# Mutating a minibinder against FliS

The target is the flagellar biosynthesis protein FliS from Alphaproteobacteria.

Target sequence: MNYGKITQAYQNAENQALQETEDPHLIVLTMFNALLKSMGIFAENVDISNGGQLELKSKHFARALTIIYALQTSLDFEKGGDIAENLFQLYEFARQKLLEDLKSGKPDGTVHAVHCLADIRDAWDEMGKQNAGHG

Starting binder sequence: MSRRERLEAELAEEPARSIVRDIREGGIDAEAAFYNPDQTPEQEQRDQDRIEAIRARRRAAREADEA

All structures and outcomes here are computed predictions about the interface, not measurements.

## Glutamate in place of Ala33

Q: Is this binder mutant predicted to bind better than, worse than or the same as the parent sequence?

A: Far worse. In helix 2, Ala33 nestles against target Gly80, Ile83 and Ala84 and makes a backbone hydrogen bond with Asp76. The mutant has no reliable modelled placement, probably because a long, charged side chain cannot fit this niche.

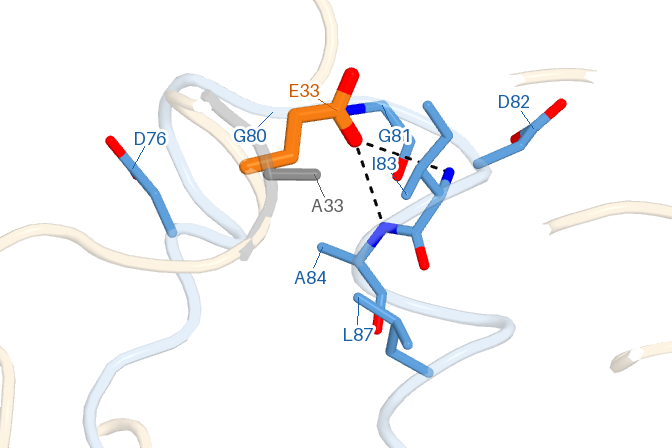
Glutamate (orange) in place of Ala33 (gray), with target Asp76, Gly80, Ile83 and Ala84 (blue). Dashes in these pictures mark polar contacts in a single prediction; the text follows the consensus of the predictions, so the two can differ.

## Aspartate in place of Glu8, proline in place of Gln39

Q: Would these mutations tighten or loosen the predicted grip?

A: Tighten it, and both carry forward. In helix 1, Asp8 keeps the target Phe93 contact and Lys97 salt bridge, and touches His112. Gln39 only grazes the target, and Pro39 makes no lasting contact. Proline may stiffen its loop, but neither mutation can be credited alone.

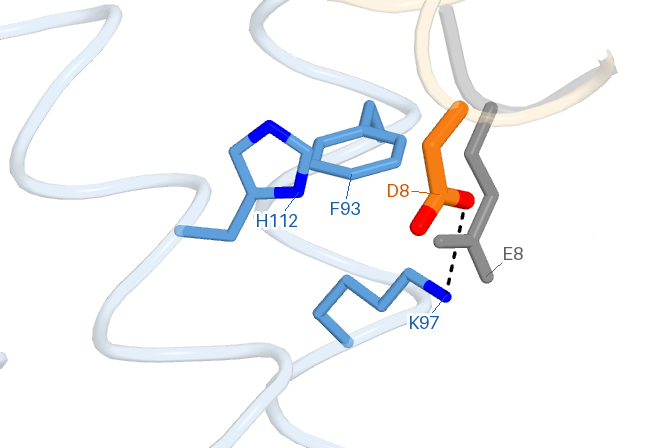
Aspartate in place of Glu8, with target Phe93, Lys97 and His112.

## Isoleucine in place of Pro15, valine in place of Arg50

Q: How does this mutant compare with the parent sequence in predicted affinity?

A: It outperforms the parent and replaces it. Ile15 keeps proline's contact with target Asn86 and adds Gln89, while Val50, in helix 3, rests on Phe77 as arginine does. The added packing may help, as may relieving helix 1 of a proline.

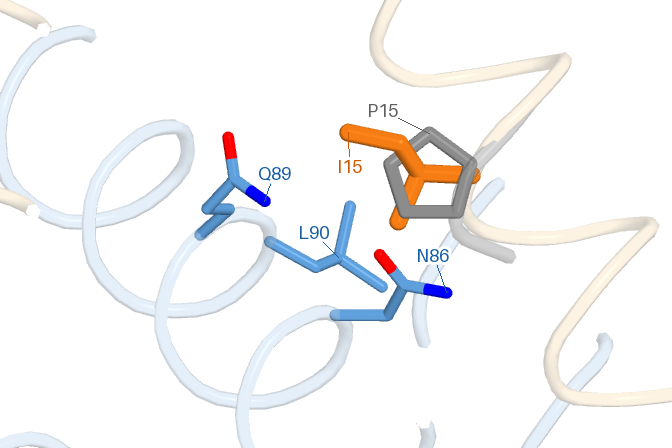
Isoleucine in place of Pro15, with target Asn86, Gln89 and Leu90.

## Glutamate in place of Ala16, aspartate in place of Asn36

Q: Would swapping the parent sequence for this mutant improve predicted binding?

A: No, it is a large setback. In helix 1, Ala16 touches target Cys116, whereas glutamate also reaches Ile120 and the acidic Asp119. In the loop, Asp36 keeps the backbone bond to target Ser74, loses one to Asn2 and sets its charge beside Asp76. Repulsion at either site could be responsible.

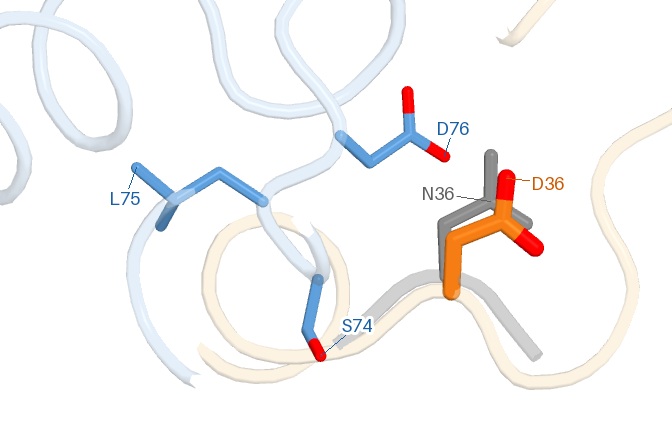
Aspartate in place of Asn36, with target Ser74, Leu75 and Asp76.

## Phenylalanine in place of Tyr35, alanine in place of Asp65

Q: Where does this mutant land in predicted binding, relative to the parent sequence?

A: Above it, so both mutations stay. The loop's ring still meets target Ile6, Pro24, Ile27 and Ser74, and trades Val28 for Asn2 and Tyr3. Dropping the hydroxyl may suit this largely nonpolar patch. Position 65, in helix 3, makes no steady contact either way, though it could contribute indirectly.

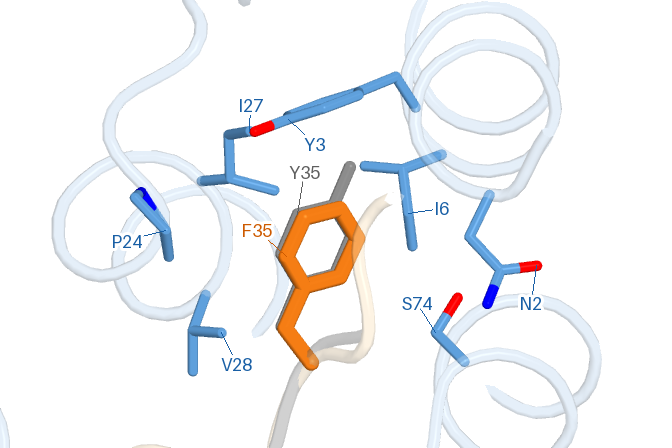
Phenylalanine in place of Tyr35, with target Tyr3, Ile6, Pro24 and Ile27.

## Aspartate in place of Ser18, glutamate in place of Asp47

Q: Is there any predicted binding benefit from these mutations?

A: None. The pair is a liability. Position 18, in helix 1, only brushes target Asn86 before and after. In helix 3, Glu47 stays on target Phe77, but its acidic neighbor changes from Glu78 to Asp76, which loses a hydrogen bond with binder Gln43. That rearrangement may explain the decline.

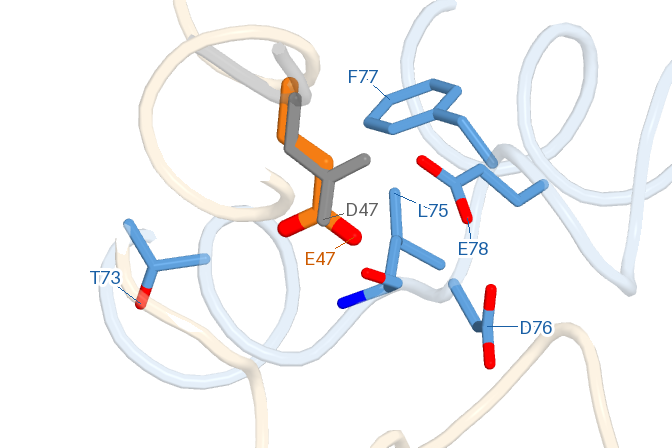
Glutamate in place of Asp47, with target Asp76, Phe77 and Glu78.

## Proline in place of Ile23, leucine in place of Phe34

Q: Is this mutant's predicted binding better, worse or unchanged?

A: Far worse. Ile23 lies against target Ala123, Trp124 and Met127, and Phe34, in helix 2, fills a pocket of Val28, Phe32, Leu87, Ile120 and Trp124. The mutant yields no trustworthy docked structure. Proline may distort helix 1 while leucine underfills the pocket.

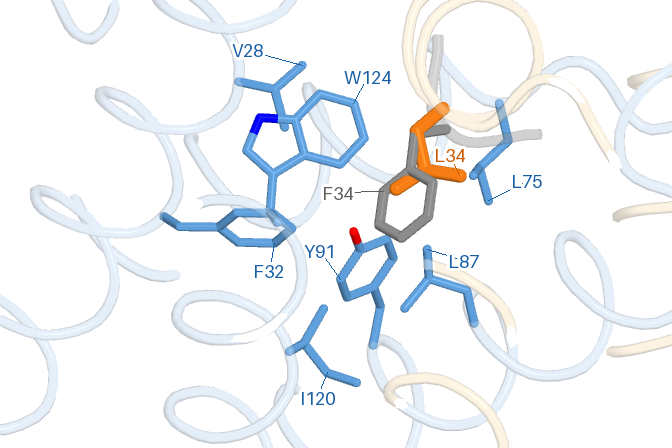
Leucine in place of Phe34, with target Val28, Phe32, Leu87, Ile120 and Trp124.

## Glutamate in place of Ser18

Q: Would this mutation tighten or loosen the modelled grip?

A: Neither, likely, and the parent sequence stays. Serine only skims target Asn86, while glutamate hydrogen-bonds to it. At the edge of an interface, such a bond may merely replace one with water.

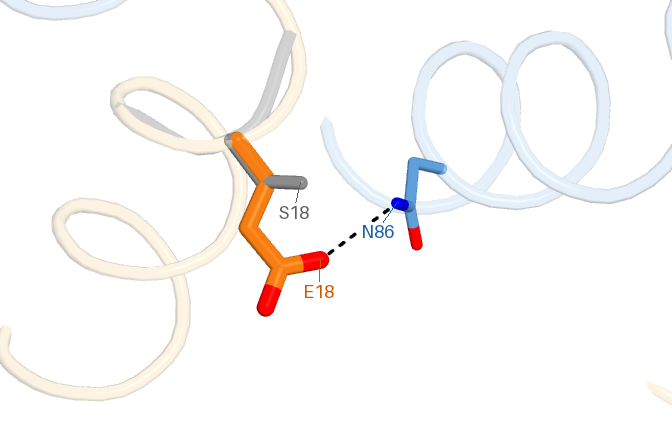
Glutamate in place of Ser18, with target Asn86.

## Leucine in place of Ala16, histidine in place of Phe34

Q: How does this mutant's predicted affinity compare with that of the parent sequence?

A: It falls far short. Leu16 reaches beyond target Cys116 to Asp119 and Ile120. His34 hydrogen-bonds to target Tyr91 and Ser74 but loses Phe32 and Ile120. A polar ring may suit the oily pocket poorly, and leucine may crowd its site.

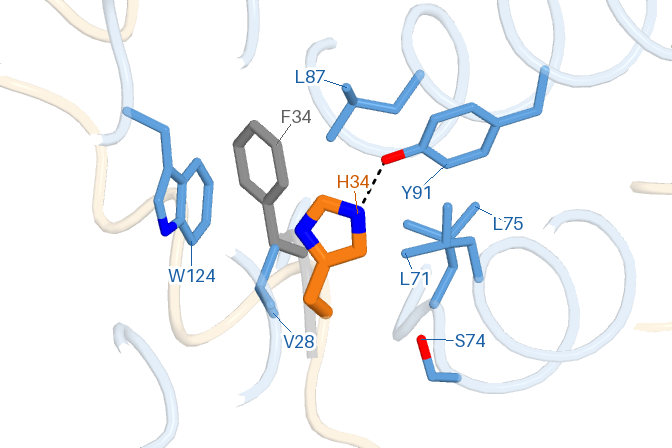
Histidine in place of Phe34, with target Ser74, Leu87, Tyr91 and Trp124.

## Serine in place of Arg46, leucine in place of Arg55

Q: Would adopting this mutant improve predicted binding?

A: No, it is a major setback. Ser46 gives up the salt bridge to target Glu78. Leu55 still touches target Phe88 and Glu92 but loses the Glu92 salt bridge and a Gln72 hydrogen bond. Helix 3 probably relies on at least one of these arginines.

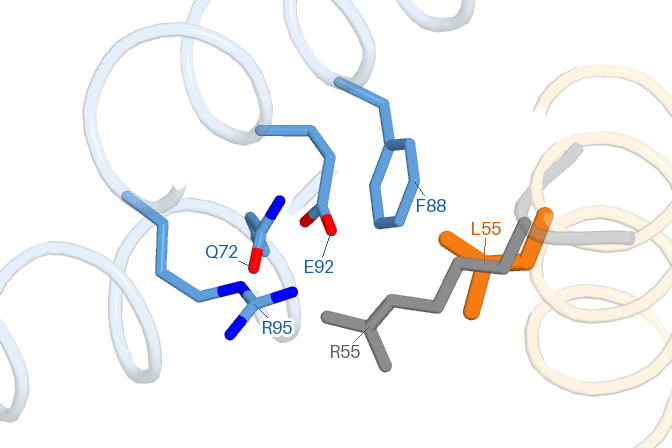
Leucine in place of Arg55, with target Gln72, Phe88 and Glu92.

## Glycine in place of Ala16, lysine in place of Glu31

Q: Where does this mutant's predicted binding land relative to the parent sequence?

A: On par, and neither mutation is kept. Gly16 loses target Cys116 and only grazes Leu90 and Ile120. In helix 2, Lys31 lies on target Trp124 and Met127 as glutamate does, suggesting that the side chain's carbon stem matters more than its charge.

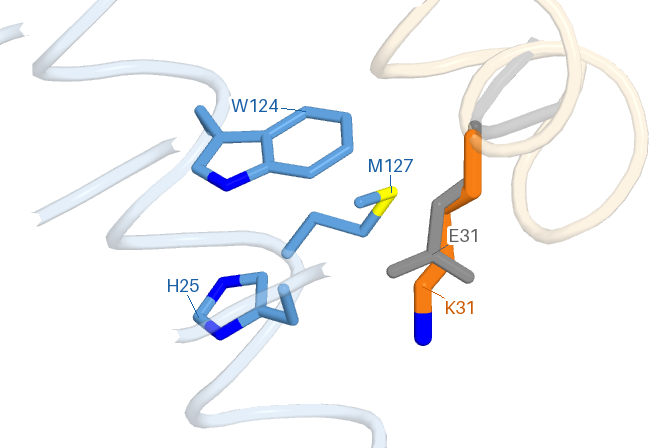
Lysine in place of Glu31, with target His25, Trp124 and Met127.

## Phenylalanine in place of Ala12, proline in place of Gln43

Q: Is any binding benefit predicted here?

A: None. The pair is a severe liability. In helix 1, Ala12 touches target Phe93, and phenylalanine adds Leu90, Ala113 and Cys116. Pro43 abandons target Glu78 and the Asp76 hydrogen bond for Tyr3 and Thr73. Crowding by the ring or distortion of helix 3 could outweigh the new contacts.

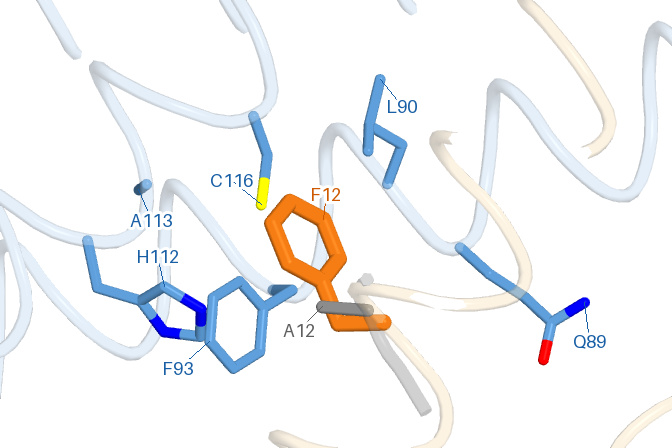
Phenylalanine in place of Ala12, with target Leu90, Phe93, Ala113 and Cys116.

## Lysine in place of Glu31

Q: On its own, does this mutation make predicted binding better, worse or the same?

A: About the same, so the parent sequence remains. Lysine keeps target Trp124 and Met127 and adds His25. Its neutrality suggests that the earlier glycine at binder position 16 is also roughly neutral.

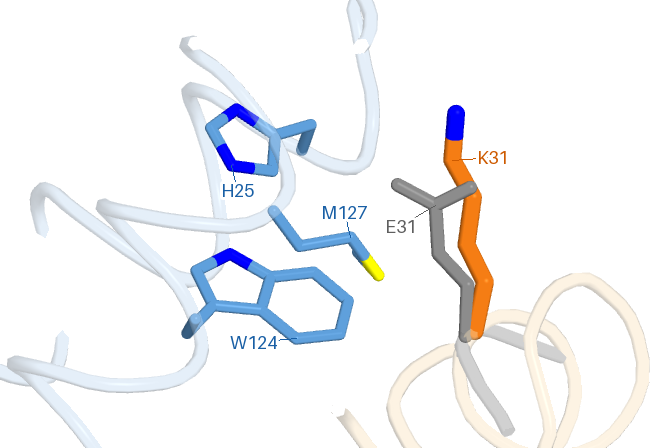
Lysine in place of Glu31, with target His25, Trp124 and Met127.

## Glutamate in place of Asp8

Q: Would restoring this starting residue tighten or loosen the predicted grip?

A: Tighten it, and the mutation carries forward. In the current parent sequence, Asp8 contacts only target Phe93. The longer glutamate also forms a salt bridge with Lys97, apparently outweighing repulsion from Glu100. The earlier gain may therefore owe more to Pro39, although the binder has changed since.

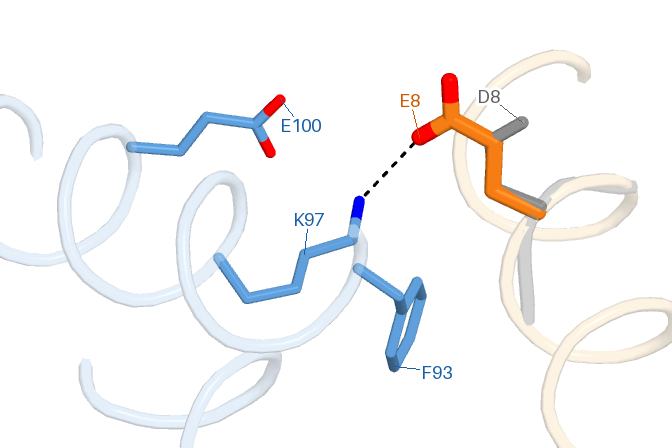
Glutamate in place of Asp8, with target Phe93, Lys97 and Glu100.

## Methionine in place of Ile51, proline in place of Arg55

Q: How does this mutant compare with the parent sequence in expected affinity?

A: It falls far short. Met51 keeps isoleucine's contacts with target Phe77 and Phe88. Pro55 loses both the Phe88 packing and the Glu92 salt bridge, and may kink helix 3, making it the likelier cause.

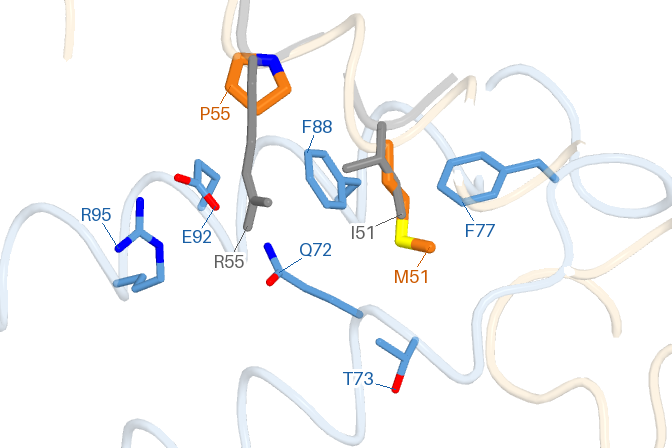
Methionine in place of Ile51 and proline in place of Arg55, with target Phe77, Phe88 and Glu92.

## Valine in place of Ile23, leucine in place of Phe34

Q: Would switching to this mutant improve predicted binding?

A: No, it is a setback. Val23 retains target Ala123, Trp124 and Met127, while Leu34 stays in the pocket but loses Ile120. Both smaller side chains probably pack less fully. The loss is milder than with Pro23 and Leu34, implicating proline in that earlier result.

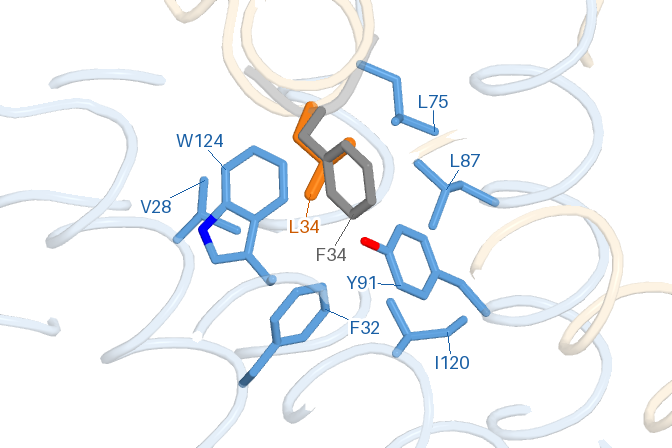
Leucine in place of Phe34, with target Val28, Phe32, Leu87, Ile120 and Trp124.

## What FliS wants from a binder

The best design is predicted to bind far better than the start. It carries Ile15, Phe35, Pro39, Val50 and Ala65, with Glu8 restored.

Final binder sequence: MSRRERLEAELAEEIARSIVRDIREGGIDAEAAFFNPDPTPEQEQRDQDVIEAIRARRRAAREAAEA

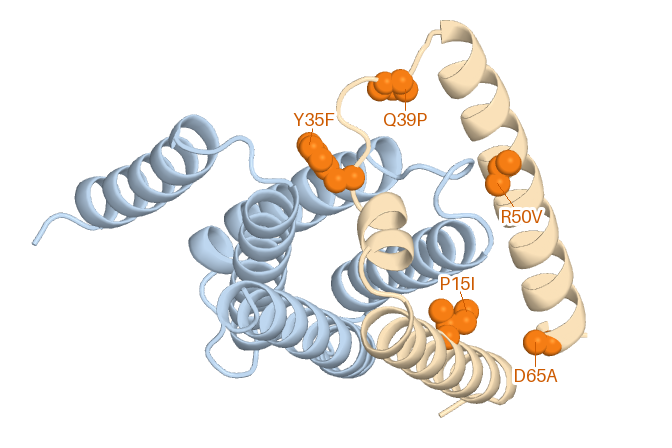
The final complex, with the target pale blue, the binder pale orange and side chains that differ from the start as orange spheres.

The predictions favor a hydrophobic core on the binder: Phe34 in the pocket by target Trp124, Ile19 and Ile23 nearby, and Phe35 on target Pro24 and Ile27. Ile51 covers target Phe77 and Phe88. Binder position 33 appears to need a small side chain, and small ones seem safest at 12 and 16.

Around this core, the predictions favor pairing binder Glu8, Arg46 and Arg55 with target Lys97, Glu78 and Glu92, respectively. Binder positions 18 and 31 tolerate some change.

They disfavor new acids beside target Asp76 or Asp119, smaller or polar replacements for binder Phe34, and prolines at helical positions 23, 43 and 55. These warnings come from paired mutations, so each position's share is uncertain.